Side-chain swaps in a minibinder against a MaoC-like protein

The target, a MaoC-like protein from Bacillota: MPEYKYYEDYEIGEKQVTSSRTMTEADIRLFIGCSDNTHPVHVDEEYCKRHPAIKGCIVQGVLTLGVADGFMAREIGPSKVPTVHYGHDKVRYIKPVYPGDSIHCETEVIDKYEKNEQFGVVTWNVNVVNQNNEVVLFHIDKQYIGRRPADKKE

The starting binder, 67 residues long: SRIRAYADIRLRIPSSGAVLTGRVAVDEDGEAHVTYEISNADPRDRELLEGAFARSAAIDAAPLRRR

The site spans target strand residues K15 to V17, H104, E106, T107, N127 and V129, loop residues T18 to S20 and N133 to V135, and helical E75 and I76. The binder meets it with its first strand, the following loop and a helix. All structures and binding effects here come from a prediction model, and none is measured. Swaps are always in the binder, and each design is built on and compared with the baseline, the best design so far.

1. Q: In the binder's helix, R55 forms a salt bridge with target E106, hydrogen-bonds to N133 and packs against V129 and N133. S56 hydrogen-bonds to target K15. What does R55T/S56Q do? A: Computed binding goes down sharply, and no reliable pose emerges. Threonine lacks arginine's reach and charge, a likely cause, though S56Q may contribute.

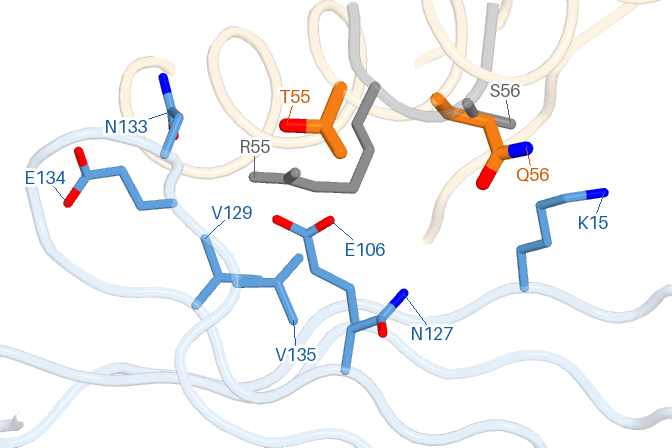
R55T/S56Q near target K15, E106 and N133, with old side chains gray, new ones orange and target residues blue. Each close-up shows one of several predicted models, with close polar atoms joined by dashes; some don't hold up in repeat predictions, and the text doesn't count them.

2. Q: Binder strand residue R12 makes backbone hydrogen bonds with target K15 and V17, while loop residue S15 grazes target S19 and E75. What follows from R12S/S15T? A: Computed binding goes up greatly, making this the baseline. S12 keeps the backbone bonds, and T15 packs on target E75, perhaps through its added methyl group. Binder P14 shifts from target E75 to I76, while S56 loses its bond and R55 its packing on N133. Neither swap can be credited alone.

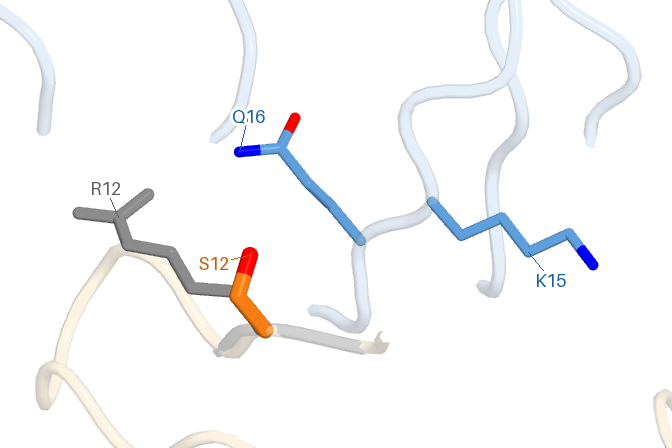
R12S beside target K15 and Q16.

3. Q: Binder L48, in the helix, packs against target H104. How does L48K fare? A: Computed binding goes up, and K48 is carried forward. It still packs on H104 and adds hydrogen bonds to target S20 and the T18 backbone. Lysine's carbon chain probably stands in for leucine while its amine reaches the polar loop. The gain comes despite lost contacts from binder P14, G51 and R55 to target I76, N133 and V129, respectively.

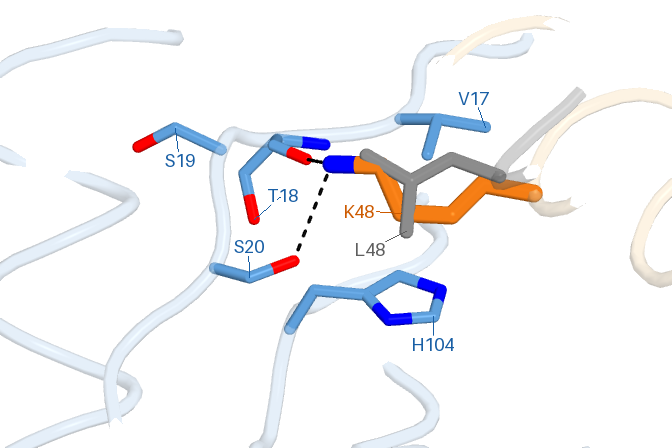
L48K with target T18, S20 and H104.

4. Q: Binder helix residue R44 now only brushes target S20 and S102. What happens when R44E reverses its charge? A: Computed binding is essentially unchanged, so the baseline stays. E44 hydrogen-bonds to target S20, but a bond at the interface's edge may gain little over one to water.

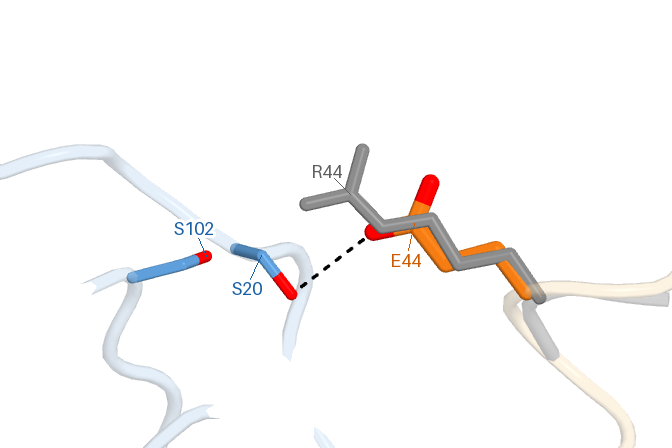
R44E near target S20 and S102.

5. Q: Binder strand residue I13 packs on target V17, and K48 contacts target T18, S20 and H104. What about I13F/K48L? A: Computed binding goes far down, with no dependable pose. Design 2 holds a pose with L48 and differs from this one only at position 13. That implicates phenylalanine, whose ring may be too bulky beside V17.

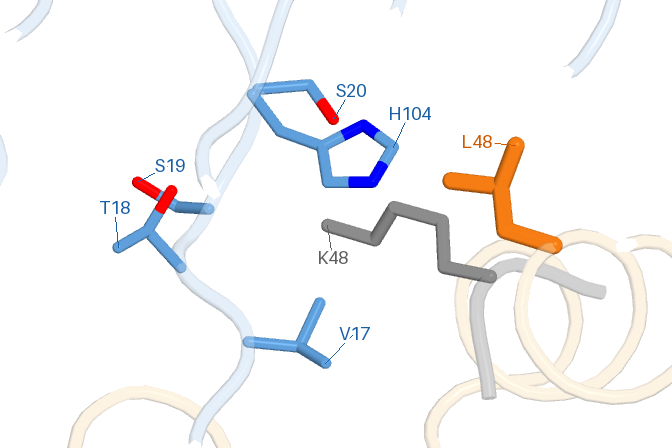
K48L overlaid on the baseline pose, near target T18, S20 and H104.

6. Q: In the binder's strand, R10 hardly reaches target K15 and I13 rests on V17. What does R10I/I13R give? A: A large drop in computed binding. I10 remains marginal, while R13 packs on target V17 and bonds to its backbone. Binder P14 and G51 regain contacts with target E75 and N133. These contacts do not explain the drop, though isoleucine may suit the strand at position 13 better.

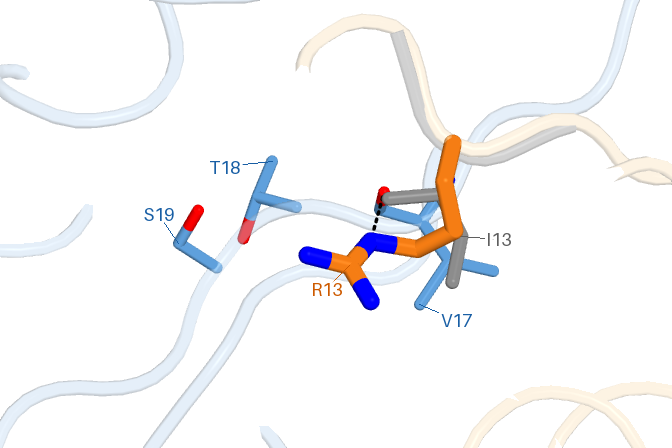
I13R beside target V17, T18 and S19.

7. Q: Binder L11 packs on target K15, S12 pairs with the target strand, and K48 links target T18, S20 and H104. How does L11Y/S12I/K48Q compare? A: Computed binding goes down steeply, and the model cannot place the binder with confidence. Glutamine's shorter, neutral side chain may miss lysine's bonds, but three simultaneous swaps leave the cause open.

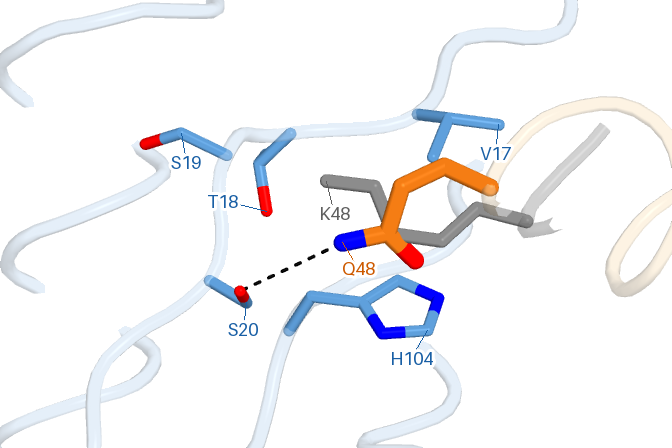
K48Q with target T18, S20 and H104.

8. Q: Binder L11 contacts target K15, R44 skims target S20 and S102, and helix residue P63 has no lasting target contact. What comes of L11Y/R44E/P63R? A: Computed binding goes up, and all three swaps enter the baseline. Y11 lies across target K15, Q16 and V17, E44 bonds to S20, and K48 adds packing on V17. R63 makes no steady contact. Since R44E alone was neutral, tyrosine's broad ring is the likeliest contributor, although it is not tested alone.

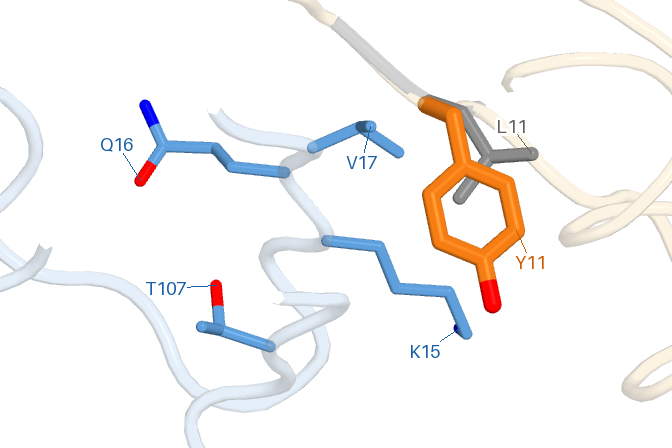
L11Y with target K15, Q16, V17 and T107.

9. Q: Binder Y11 covers target K15 to V17, and helix residue G51 lightly touches target E106 and N133. What is the effect of Y11W/G51H? A: Down goes computed binding. W11 extends its packing to target E106, H51 packs on N133, and binder I9 meets K15. However, E44 loses its bond to target S20, and R55 its bond to the N133 backbone. The added bulk may displace these polar contacts.

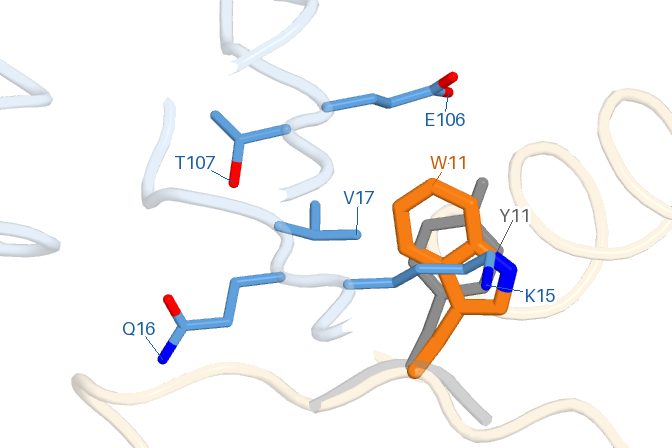
Y11W with target K15, Q16, V17 and E106.

10. Q: Binder Y11 lies on the target strand, E44 bonds to target S20, and R55 engages target E106, N133 and now V135. What does Y11Q/E44Q/R55N do? A: Computed binding goes down heavily, leaving no trustworthy pose. Losing both the aromatic ring and the salt-bridging charge is a plausible reason, but their shares cannot be separated.

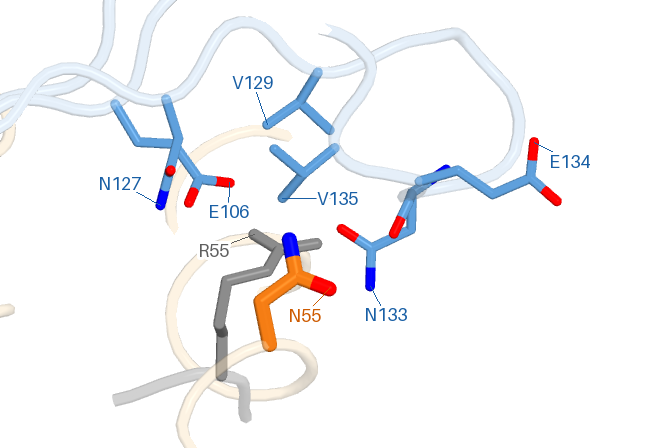
R55N overlaid on the baseline pose, near target E106, N133 and V135.

11. Q: Binder S12 pairs through its backbone with target K15 and V17, and K48 contacts target V17, T18, S20 and H104. What if S12R/K48L restores both starting residues? A: Computed binding goes down. R12 keeps the pairing, but L48 touches only target H104, and E44 loses its bond to S20. Binder G51 and R55 recover contacts with target N133 and V129. Losing lysine's bonds probably matters, in line with design 3.

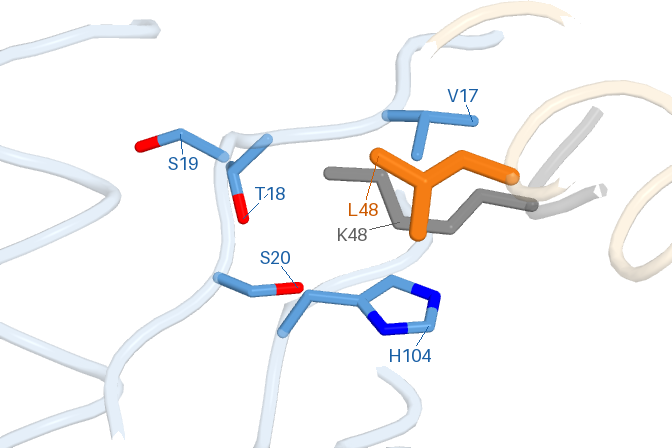
K48L with target V17, T18, S20 and H104.

12. Q: Binder strand residue I9 scarcely touches target K15, while R55 holds target E106, N133 and V135. Where does I9T/R55E lead? A: To a steep fall in computed binding and no credible pose. E55 would face target E106 with a like charge, so repulsion probably replaces the salt bridge. An effect of I9T cannot be excluded.

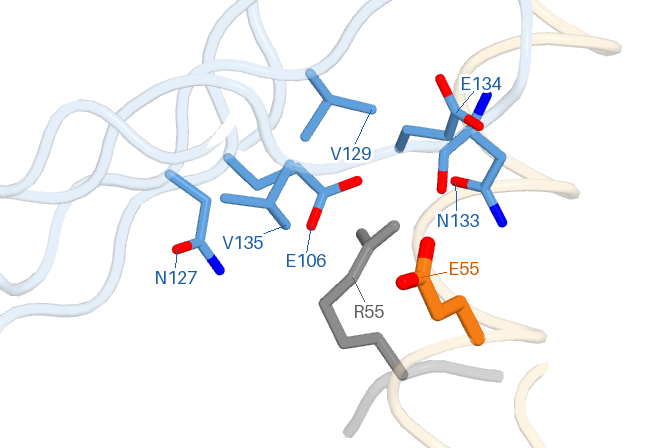
R55E overlaid on the baseline pose, near target E106 and N133.

13. Q: Binder K48 packs on target V17 and H104 and bonds to T18 and S20. What does K48I do by itself? A: It sends computed binding far down, and the pose becomes uncertain. Isoleucine's side chain cannot hydrogen-bond, but neither can leucine's, which does support a pose. Branching next to the backbone may additionally suit this helix position poorly.

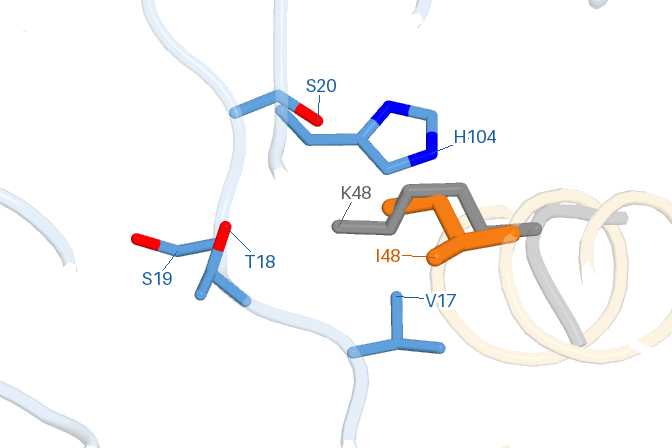
K48I overlaid on the baseline pose, near target V17, T18, S20 and H104.

14. Q: Binder S12 and I13 lie along the target strand at V17, and R55 pairs with target E106. How does S12W/I13L/R55H fare? A: Computed binding goes down a long way, without a reliable pose. Histidine is shorter than arginine and mostly neutral, so the salt bridge is probably lost. Either strand swap could also be responsible.

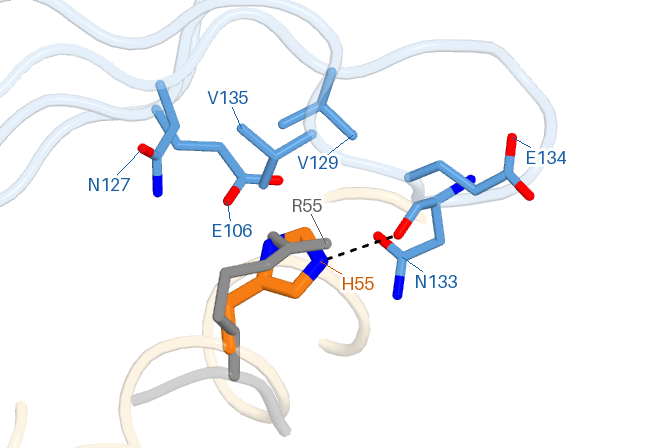
R55H near target E106, N133 and V135.

15. Q: Binder S12 pairs with the target strand, K48 bonds to target T18 and S20, and G51 grazes E106 and N133. What results from S12H/K48E/G51H? A: Computed binding goes down sharply. H12 preserves the pairing and H51 packs on target N133. E48 bonds to target H104 but loses lysine's other contacts, and E44 releases S20. A carboxylate cannot donate a hydrogen bond to a backbone carbonyl, which may explain part of the loss.

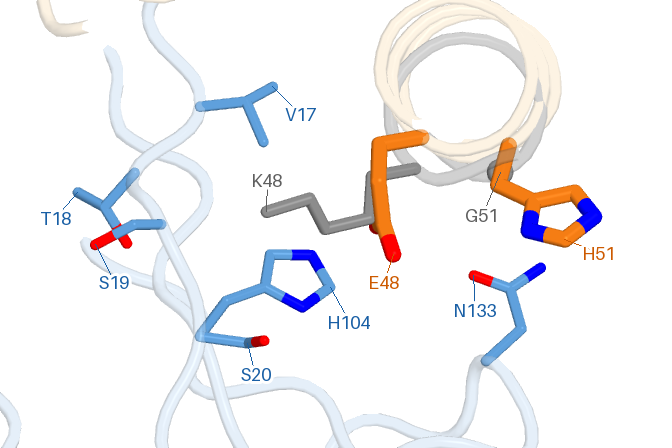
K48E/G51H with target T18, S20, H104 and N133.

16. Q: Binder loop residue P14 packs on target Q16, and S56 only brushes target K15. What about P14D/S56A? A: Computed binding goes down. D14 hydrogen-bonds to target Q16, A56 has no steady contact, and binder L49 picks up target V17. Proline's rigidity may be worth more than the new bond, or aspartate may sit poorly near target E75, though S56A could contribute.

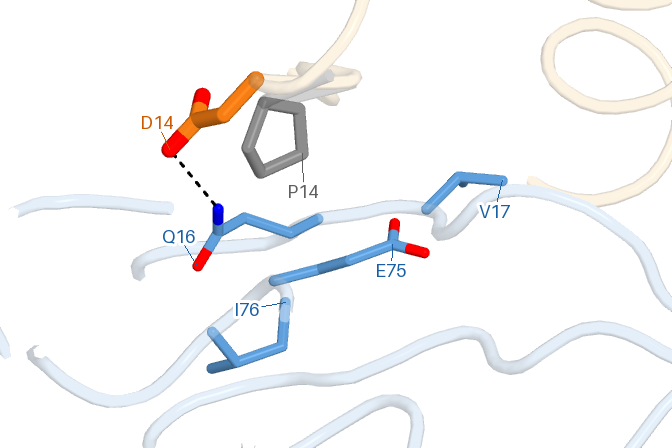
P14D with target Q16, E75 and I76.

17. Q: Binder Y11 spans target K15 to V17, and helix residue A52 packs on target E106. What happens with Y11W/A52F? A: The model finds no convincing pose, and computed binding goes down greatly. W11 allows a pose in design 9, so suspicion falls on F52, which may crowd E106, alone or together with the tryptophan.

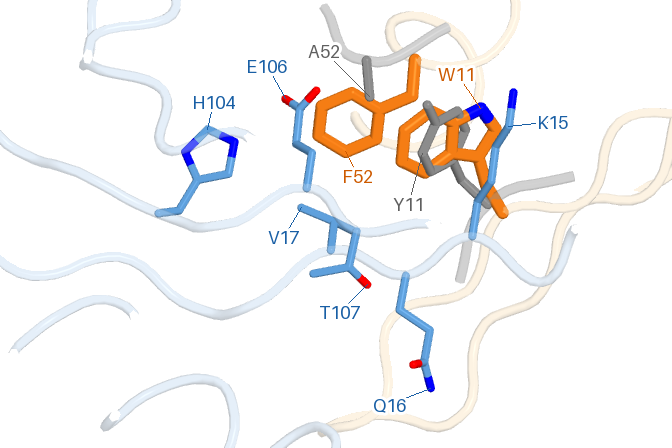
Y11W/A52F with target K15, V17, H104 and E106.

18. Q: Binder Y11 covers the target strand, T15 packs on target E75, and K48 bonds to target T18 and S20. What does reverting them with Y11L/T15S/K48L do? A: Computed binding goes down by a wide margin. L11 keeps only target K15, S15 merely grazes M1, S19 and E75, and L48 keeps only H104. Binder G51 and R55 regain contacts with target N133 and V129, but these apparently cannot offset the thinner contact at all three positions.

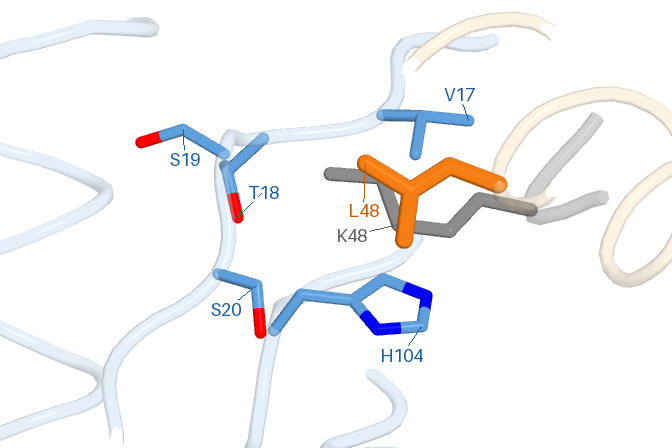
K48L beside target V17, T18, S20 and H104.

19. Q: Binder strand residue R10 makes only glancing contact with target K15. What is the effect of R10K? A: Computed binding holds about level, and the baseline stays. K10 is just as peripheral and keeps the positive charge, so the interface probably changes little.

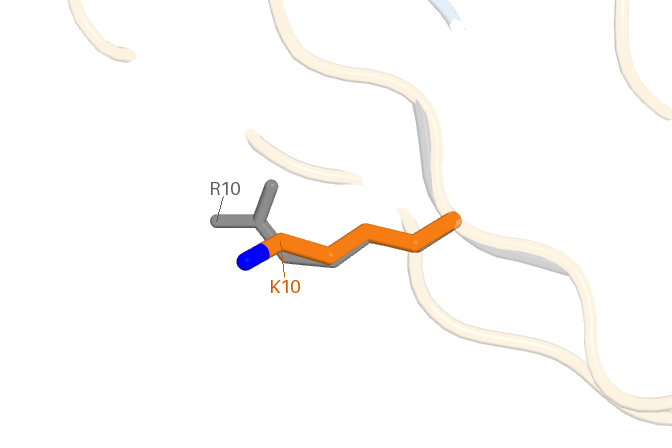
R10K, with no target residue close enough to be drawn.

Design 8 is the best overall, with a confidently predicted interface and computed binding far above that of the start. It carries L11Y/R12S/S15T/R44E/L48K/P63R.

Its sequence: SRIRAYADIRYSIPTSGAVLTGRVAVDEDGEAHVTYEISNADPEDREKLEGAFARSAAIDAARLRRR

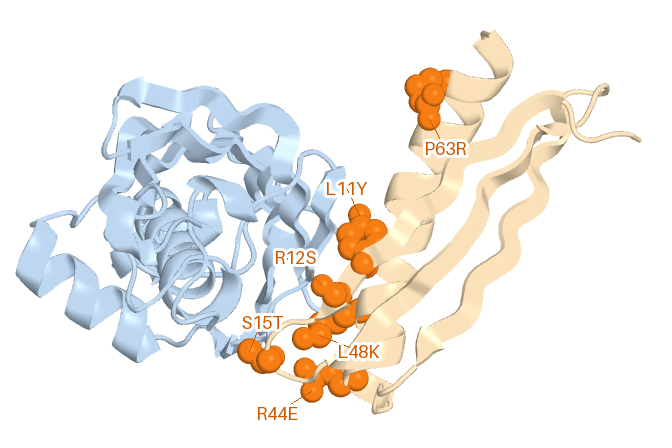
The final complex, with the target pale blue, the binder pale orange and side chains that differ from the start as orange spheres.

The predictions favor a binder that pairs its strand with target K15 to V17 through the backbone of position 12, where serine serves well. Around it, they favor tyrosine at binder position 11 to cover that strand, isoleucine at 13 against target V17, proline at 14 against Q16 and threonine at 15 against E75. Most of these preferences rest on combined swaps.

On the binder's helix, the clearest preference is lysine at 48, which packs on target V17 and H104 while bonding to T18 and S20. Arginine at 55 engages target E106, N133 and V135, and every design replacing it loses its pose, though always with other swaps present. Small residues appear to suit 51 and 52, while 44 accepts either charge and 10 either arginine or lysine.

The predictions argue against isoleucine at 48, phenylalanine at 13 and, less directly, shorter or acidic side chains at 48 and 55 or added bulk near target E106. Extra contacts alone are a poor guide, since several designs gain them while computed binding goes down.